Student: The target is proteasome assembly chaperone 3 from Euthyneura, and a 65-residue minibinder is being edited against it.

Target sequence: MAAPSDSSSRRSIVPYKQAADEVLGHHTEVVVNKFEDHLFVIVTQYMKIGTVVEVRRELISDEVQGDIPEFSTKVLLGKDEPITHVVAKKIVTEINPPIPVILTLALKDTSLETAEAVIRLIKLCL

Starting binder sequence: GLSDEEIREMLKEFDVNPELAEKIMKSPKLKEKVAQLPDILESGDIEAIAEWLQEFFQLLKEINQ

This is the structural model for those sequences.
């Protein structure tokens, strides 16, 4: 029996994908790199390391509504500010990935319009 | 490379969380990776930034496990 498993297990590493746009006057670049167990997303409007946030999906049991998806955020590097968590949750909730996200955020503008534009750019790179 | 004091100043300049900064300072591999970052950011090369982040995250996972 010579049914080798060579057809099966090797996965090419997906190269990164990149998109850019001008959002409210700020050059905005997004890079997405998808791995088997996590998603890397880089969002930047300037040349500084922003904040690196780990975002994970959790299911929260609610006695009335049943399981409700919720995203938790943890700052791995950078300043831990409330607005960072809000923006990260907004972005990842809209993308709704099945795996955890490592998200870097270097934004000059944290408006809803910017978050929506960033989400669109990320979706182009998925 | 850079001295520990120089790396500490970089971590402050880049707003790195103090607890993570101390973890980085205790790891020669993480310190080396961080020392590369100013050049990578100044290049304006988003591909280089992405590669740096992937490698940094991999090192961080290895150290935490």
């Amino acid at each position: 029996m010579a049914a080798p498993s060579d057809s099966s297990s090797r996965r090419s590493i997906v190269p990164y994908k990149q998109a850019a746009d001008e959002v409210l006057g700020h050059h905005t670049e997004v890079v997405v790199n998808k791995f088997e167990d996590h998603l890397f997303v880089i969002v930047t409007q300037y040349m500084k390391i922003g904040t690196v946030v780990e975002v994970r999906r959790e299911l929260i049991s609610d006695e009335v509504q049943g399981d409700i998806p919720e995203f938790s955020t943890k700052v791995l590097l950078g300043k831990d500010e409330p607005i960072t968590h809000v923006v990260a949750k907004k972005i990842v909730t809209e993308i709704n990935p099945p795996i955890p996200v490592i998200l870097t955020l270097a934004l000059k503008d944290t408006s809803l319009e910017t978050a929506e534009a960033v989400i669109r750019l990320i979706k182009l790179c998925l | 490379g850079l001295s520990d004091e120089e790396i500490r100043e970089m971590l402050k300049e880049f707003d790195v969380n103090p607890e993570l900064a101390e973890k980085i300072m205790k790891s020669p591999k993480l310190k080396e990776k961080v020392a590369q970052l100013p050049d990578i950011l100044e290049s304006g090369d988003i591909e280089a930034i992405a590669e740096w982040l992937q490698e940094f995250f991999q090192l961080l996972k290895e150290i935490n496990q």

Tutor: Every structure and every binding effect discussed here is a computer prediction; nothing has been measured in a laboratory.

Student: Start with I46N. In the parent sequence, binder I46 is on helix 4 and rests against V31 and T44 of the target. Could you give me your predicted verdict: a help, a hindrance, or neither?

Tutor: Neither, really, by the predictions, so the parent sequence stays as it is. The model doesn't settle where N46 sits. A polar side chain should gain less than isoleucine beside V31, but the contacts don't explain why the swap costs nothing.

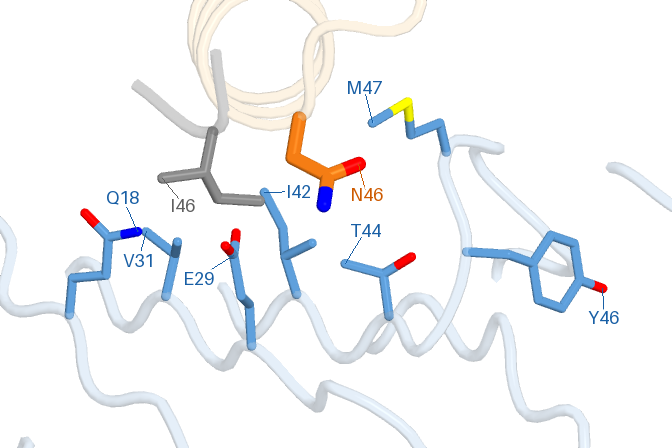
Close-up of I46N, with the old side chain in gray, the new one in orange and target residues, including V31, T44 and M47, in blue. Dashes in these pictures mark polar contacts in a single prediction; the text counts only contacts that most of the models share.

Student: Next is K61Q, near the end of helix 4. Binder K61 forms a salt bridge with target D37. What is predicted to happen to binding when the binder carries the swap?

Tutor: Binding probably stays level, and K61 is kept. Q61 has no charge to pair with D37, but it hydrogen-bonds to target H38 instead. One polar contact replacing another may be why little changes.

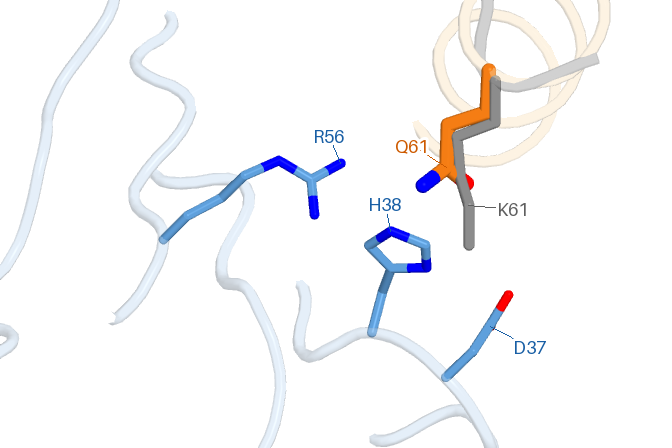
Close-up of K61Q with the old binder laid onto the new pose, showing target D37, H38 and R56.

Student: Now three helix 4 swaps at once: E47A, A50M and F57Y. E47 hydrogen-bonds to target Y16 and lies against it, A50 only grazes V31 and I42, and F57 sits against H38, F40 and I102. Does this variant hold on to the target more tightly?

Tutor: Seemingly not; its predicted grip stays similar, and the parent sequence is unchanged. A47 has little left to offer Y16. M50 reaches Y16, V31, N33, F40 and I42, while Y57 meets H38, L76 and I102 and hydrogen-bonds to target E54. Gains and losses may cancel, but the swaps can't be judged separately.

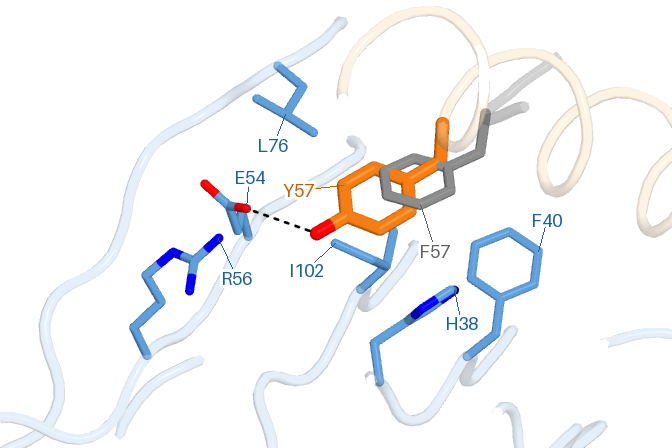
Close-up of F57Y, with target H38, F40, E54, L76 and I102 among the residues drawn.

Student: Move to the loop after helix 1, with D15Q. The backbone of binder D15 hydrogen-bonds with the backbone of target G78, and the residue also touches K79. Tighter or looser predicted binding?

Tutor: Neither, really, so D15 remains. Q15 touches both G78 and K79, but the backbone hydrogen bond is no longer seen, nor is one between binder Q54 and target N33. The contacts alone don't explain why those losses carry no predicted cost.

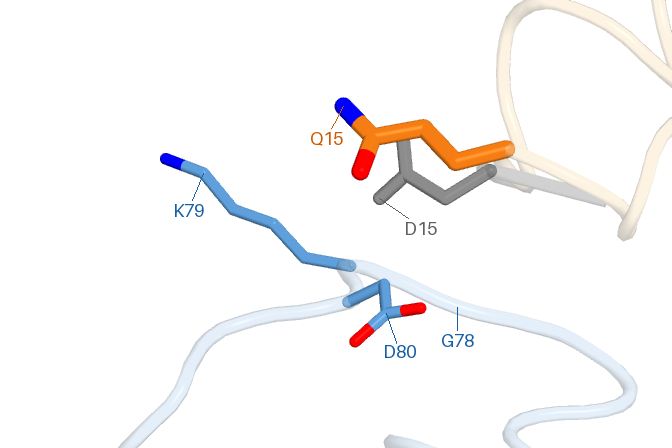
Close-up of D15Q with the old binder laid onto the new pose, showing target G78, K79 and D80.

Student: Another triple: L41F, L53D and F57Y. L41, on helix 3, touches target I49. On helix 4, L53 lies against I42 and T104, and F57 against H38, F40 and I102. Sort it into one of three bins: stronger predicted binder, weaker, or no change.

Tutor: Weaker binder, so none of the three is carried forward. The model can't place any of the new side chains reliably. Putting a charged aspartate where leucine met I42 is a likely problem, though the blame can't be divided among the swaps.

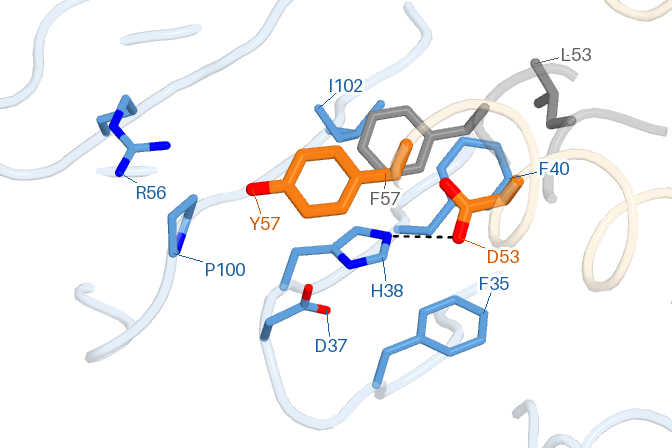
Close-up of F57Y and L53D, with target D37, H38, F40 and I102 among the residues drawn.

Student: Back to the loop with D15N, where D15 has its backbone hydrogen bond with G78 and its contact with K79. Does this variant show enhanced predicted affinity over the parent sequence?

Tutor: Yes, enhanced, so D15N joins the parent sequence. N15 keeps the backbone hydrogen bond and now lies against G78, while binder F14 settles on target L77. Asparagine is close to aspartate in size but uncharged, which may let it keep the same place; the contacts don't fully account for the gain.

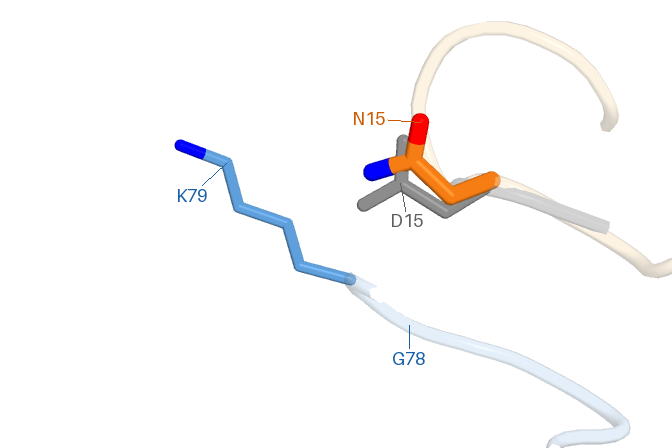
Close-up of D15N with the old binder laid onto the new pose, showing target G78 and K79.

Student: With N15 in place, try E47Q on helix 4. E47 hydrogen-bonds to target Y16 and rests against it. What is your predicted verdict: a help, a hindrance, or neither?

Tutor: Neither, really, and E47 stays. Q47 makes the same two contacts with Y16. Glutamine is similar in size and still polar, so the negative charge itself seems to matter little here.

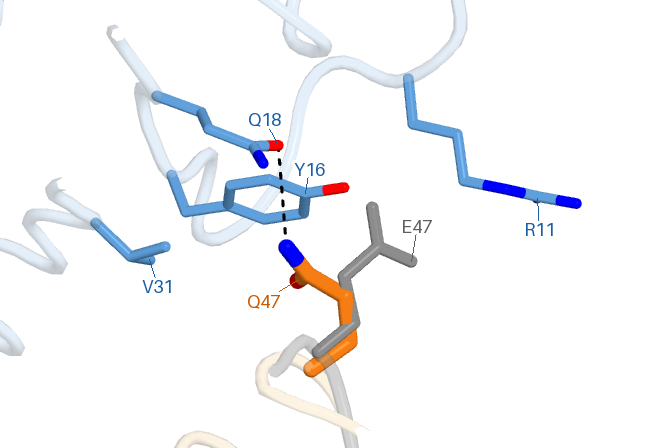
Close-up of E47Q, with target R11, Y16, Q18 and V31 drawn.

Student: Then L41N, on helix 3. L41 rests against target I49. What is predicted to happen to binding?

Tutor: Binding probably improves, and by a large margin, so L41N is carried forward. The side chain of N41 hydrogen-bonds to the backbone of I49 and lies against K48. Nearby, binder E42 forms a salt bridge with K48, although F14 loses its contact with L77. A small polar side chain seems to suit this stretch of target loop better than a greasy one.

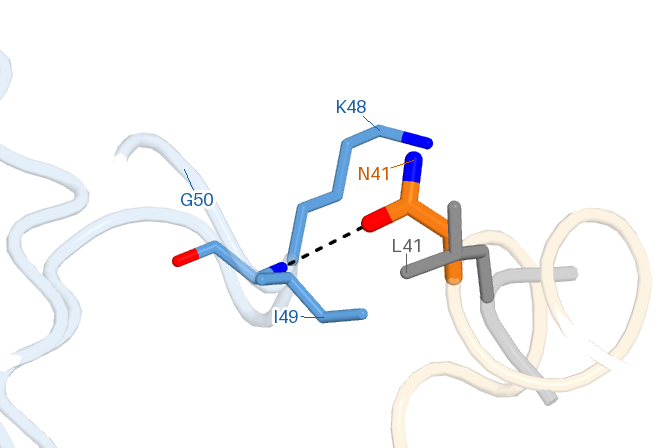
Close-up of L41N, with target K48, I49 and G50 drawn.

Student: On that new parent sequence, combine F14T, W52L and Q58L. F14, in helix 1, shares a backbone hydrogen bond with G78; W52 grazes I49; Q58 has no steady target contact. Does this variant hold on more tightly?

Tutor: Seemingly not; its predicted grip loosens, and the parent sequence stands. T14 keeps the backbone hydrogen bond, L52 loses touch with the target, and L58 meets F35. Elsewhere, N17 loses its hydrogen bond to the backbone of V75, and I46 comes away from E29 and V31. Those losses fit the result but don't single out a swap.

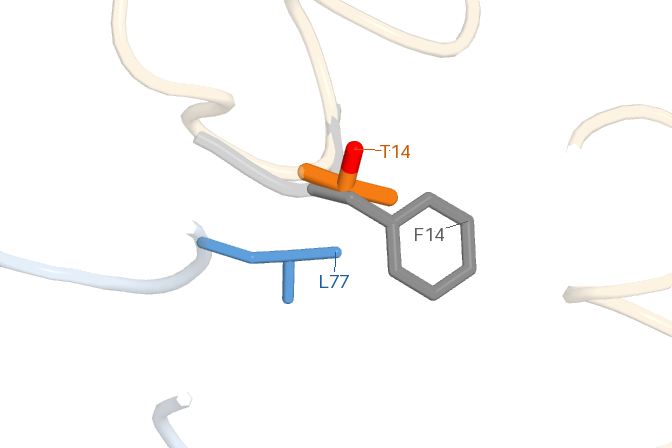
Close-up of F14T beside target L77.

Student: What about F14Y, L53Y and Q58E together? F14 has the backbone hydrogen bond with G78, L53 lies against F40, I42 and T104, and Q58 has no steady contact. Tighter or looser predicted binding?

Tutor: Looser, by a large margin, so all three are dropped. Y14 keeps its hydrogen bond and adds L77. Y53 spreads over F40, I49, V52 and T104 but leaves I42, and E58 still finds no partner. Q54 also loses its hydrogen bond to N33. Tyrosine's extra bulk may disturb the packing at 53, but that swap isn't tested alone.

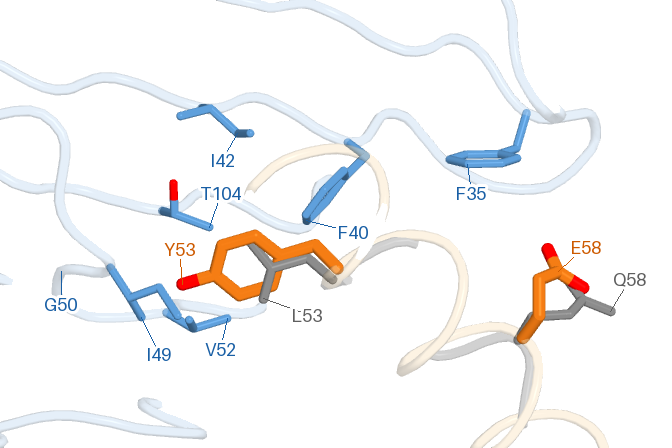
Close-up of L53Y and Q58E, with target F35, F40, I42, V52 and T104 among the residues drawn.

Student: Return to position 41 with N41M. N41 touches K48, and its side chain hydrogen-bonds to the backbone of I49. Which predicted bin: stronger, weaker, or no change?

Tutor: Weaker binder, and far weaker, so N41 stays. M41 rests against I49 but has no polar group to replace the lost hydrogen bond. The salt bridge between E42 and K48 disappears too.

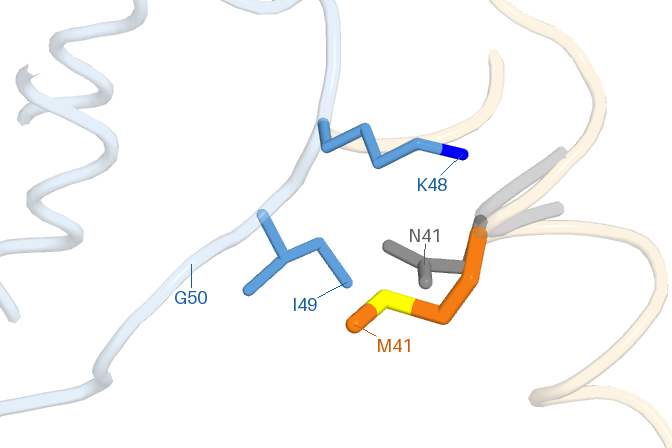
Close-up of N41M, with target K48, I49 and G50 drawn.

Student: L37W is also on helix 3, where L37 only grazes target I49 and L77. Does it show enhanced predicted affinity over the parent sequence?

Tutor: No, greatly diminished, and L37 is retained. W37 actually makes fuller contact with I49 and L77, but N41 loses its contact with K48. Tryptophan's bulk may disturb its neighbor; more contact at one position doesn't guarantee a better interface.

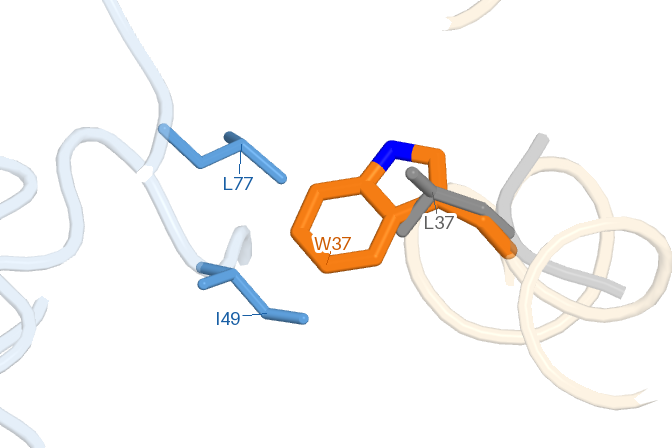
Close-up of L37W, with target I49 and L77 drawn.

Student: Now F14I, L20M and E47I. F14 has its backbone hydrogen bond with G78, L20 on helix 2 lies against L76, and E47 hydrogen-bonds to Y16 and touches it. Predicted verdict?

Tutor: A hindrance, and a large one, so the parent sequence holds. I14 and M20 keep those contacts, while I47 touches Y16 but can't hydrogen-bond through its side chain. In the loop, N15 and N17 lose their backbone hydrogen bonds with G78 and L76. That fits a weaker hold, without showing which swap causes it.

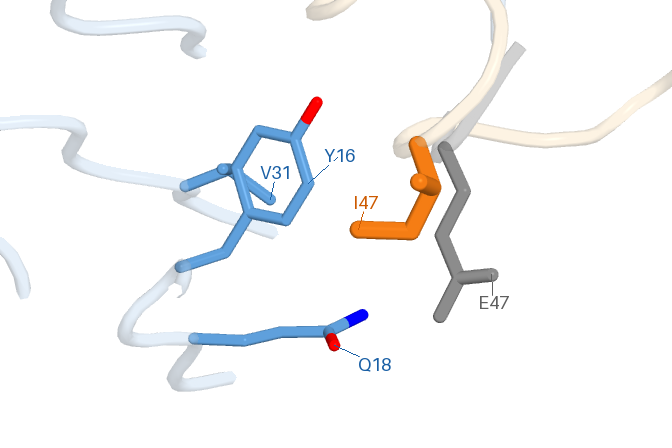
Close-up of E47I, with target Y16, Q18 and V31 drawn.

Student: Next come N17Q, I46L and A50M. N17's side chain hydrogen-bonds to the backbone of V75, and its own backbone pairs with L76, which it also touches. I46 lies against E29, V31, I42 and T44; A50 grazes V31 and I42. What is predicted to happen to binding?

Tutor: Binding probably improves, so all three enter the parent sequence. Q17 keeps L76 but not the V75 hydrogen bond. L46 covers E29, V31, T44 and M47, while M50 reaches Y16, V31, V32, N33, F40 and I42. The longer, nonpolar M50 may fill space that alanine leaves open, but the gain belongs to the set.

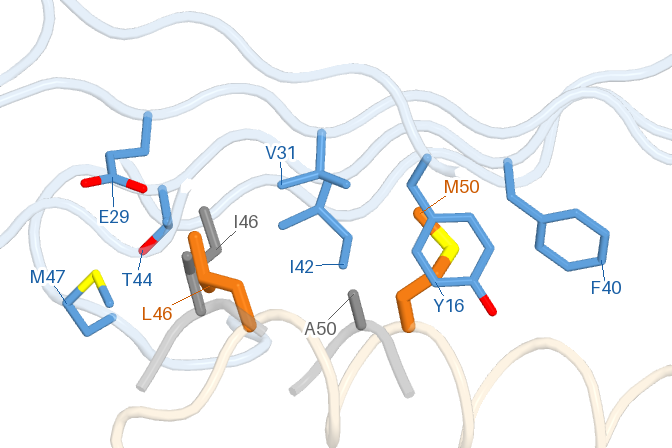
Close-up of I46L and A50M, with target Y16, V31, F40, I42 and M47 among the residues drawn.

Student: Try N41R on that sequence. N41 still touches K48 and hydrogen-bonds to the backbone of I49. Does the variant hold on more tightly?

Tutor: Seemingly not; its predicted grip loosens a great deal, and N41 remains. R41 only skims K48 and lacks the hydrogen bond to I49. Two positive charges near each other would be expected to repel.

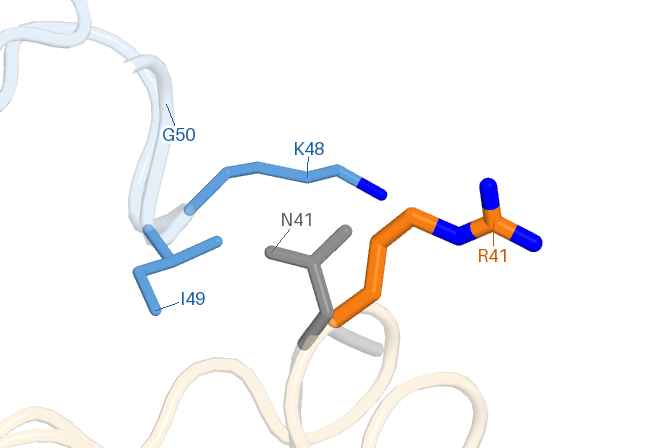
Close-up of N41R, with target K48, I49 and G50 drawn.

Student: And N15I in the loop? N15 has the backbone hydrogen bond with G78 and rests against it. Tighter or looser predicted binding?

Tutor: Looser, by a large margin, so N15 stays. The whole binder shifts in the model, and I15 has no steady target contact. F14 and Q17 lose their backbone hydrogen bonds as well. Isoleucine's bulky, nonpolar side chain may suit this loop poorly.

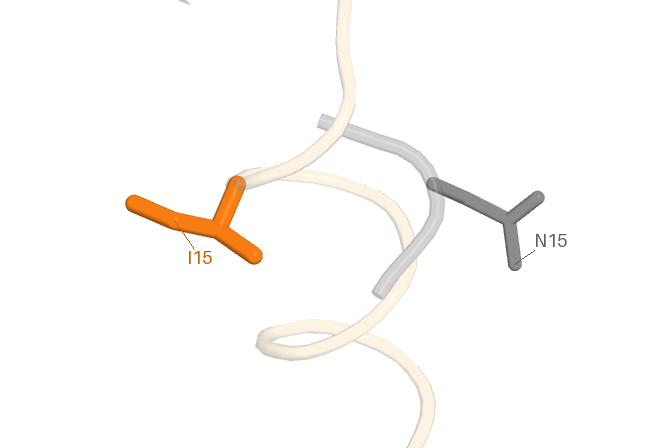
Close-up of N15I with the old binder laid onto the new pose; no target residue is close enough to be drawn.

Student: Then F14Y, E42R and L53F. F14 touches L77 and has its backbone hydrogen bond with G78, E42 forms a salt bridge with K48, and L53 lies against F40, I42 and T104. Which predicted bin?

Tutor: Weaker binder, by a wide margin, and the parent sequence is unchanged. Y14 keeps both contacts. R42 replaces an attraction to K48 with a likely repulsion, and F53 trades I42 for I49 and V52. Binder I49 also loses contact with target I42 and I49. The three swaps remain tangled together.

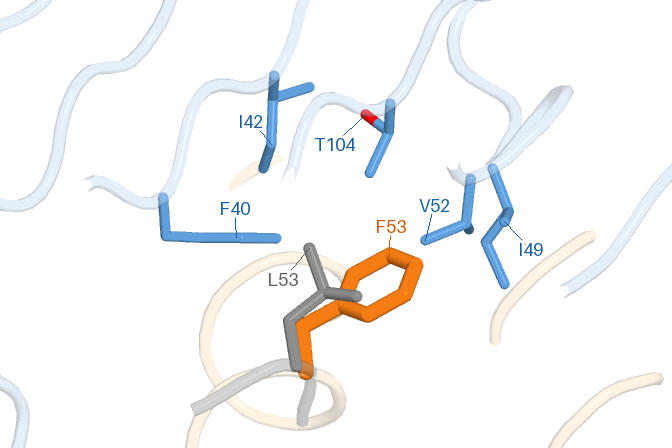
Close-up of L53F, with target F40, I42, I49, V52 and T104 drawn.

Student: Finally, L20M, N41E and I49Y. L20 lies against L76; N41 touches K48 and hydrogen-bonds to the backbone of I49; binder I49, on helix 4, rests against I42, K48 and I49. Is predicted affinity enhanced?

Tutor: No, greatly diminished, so these swaps are rejected. M20 keeps L76. E41 keeps N41's contacts and adds a salt bridge with K48, while Y49 touches I42, M47 and K48 and hydrogen-bonds to the backbone of M47. These local contacts don't explain the drop, though the backbone hydrogen bonds of N15 and Q17 are lost elsewhere.

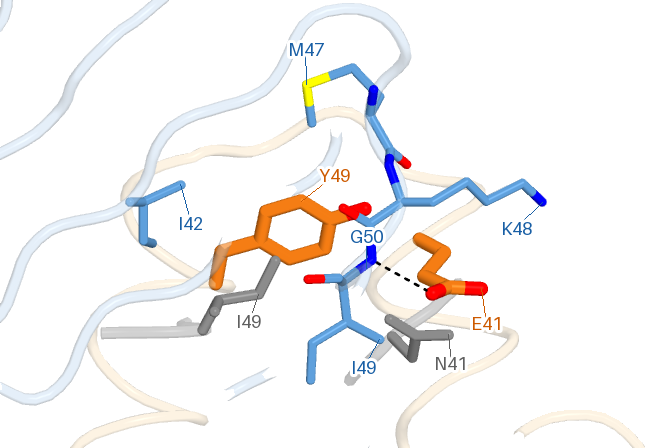
Close-up of I49Y and N41E, with target I42, M47, K48, I49 and G50 drawn.

Student: Which sequence is best overall, then?

Tutor: The one carrying D15N, N17Q, L41N, I46L and A50M, predicted to bind far better than the start.

Best predicted binder sequence: GLSDEEIREMLKEFNVQPELAEKIMKSPKLKEKVAQLPDINESGDLEAIMEWLQEFFQLLKEINQ

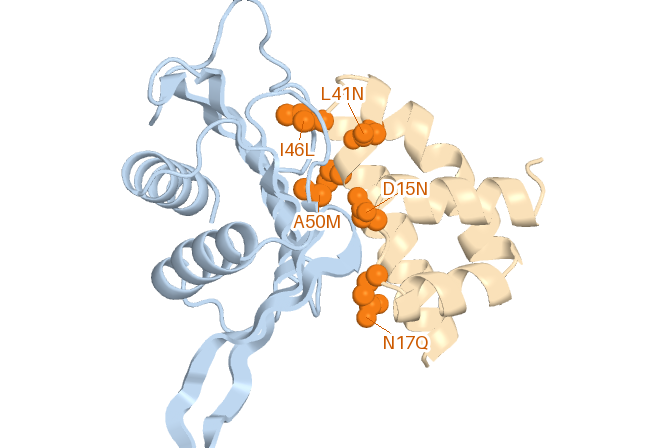
The whole final complex, with the target in pale blue, the binder in pale orange and the side chains that differ from the start as orange spheres.

Student: What does this target want from a binder?

Tutor: The predictions favor a small polar asparagine at 41, hydrogen-bonding to the backbone of target I49 beside K48. Methionine and arginine each do far worse there, and glutamate does too, though only in company. Keeping E42 negative opposite K48 looks sensible, but its reversal is never tested alone.

In the loop, they favor asparagine at 15, with backbone hydrogen bonds from 14, 15 and 17 to target G78 and L76. Avoid isoleucine at 15. Glutamine there merely matches the original aspartate.

On helix 4, favor nonpolar side chains at 46, 49, 50, 53 and 57 against the target's strands. Methionine at 50 belongs to one improved set and one neutral set, so its own value is unproven. Position 46 tolerates asparagine in the starting binder. Aromatic swaps at 53 appear only in losing sets, so leucine is the safer choice. At 47, a polar partner for Y16 is enough, with or without charge; at 61, lysine and glutamine look equivalent.

Lastly, be wary of bulk: tryptophan at 37 gains contacts yet is predicted to bind far worse. Judge a swap by what happens to the whole interface, not only by what the new side chain touches.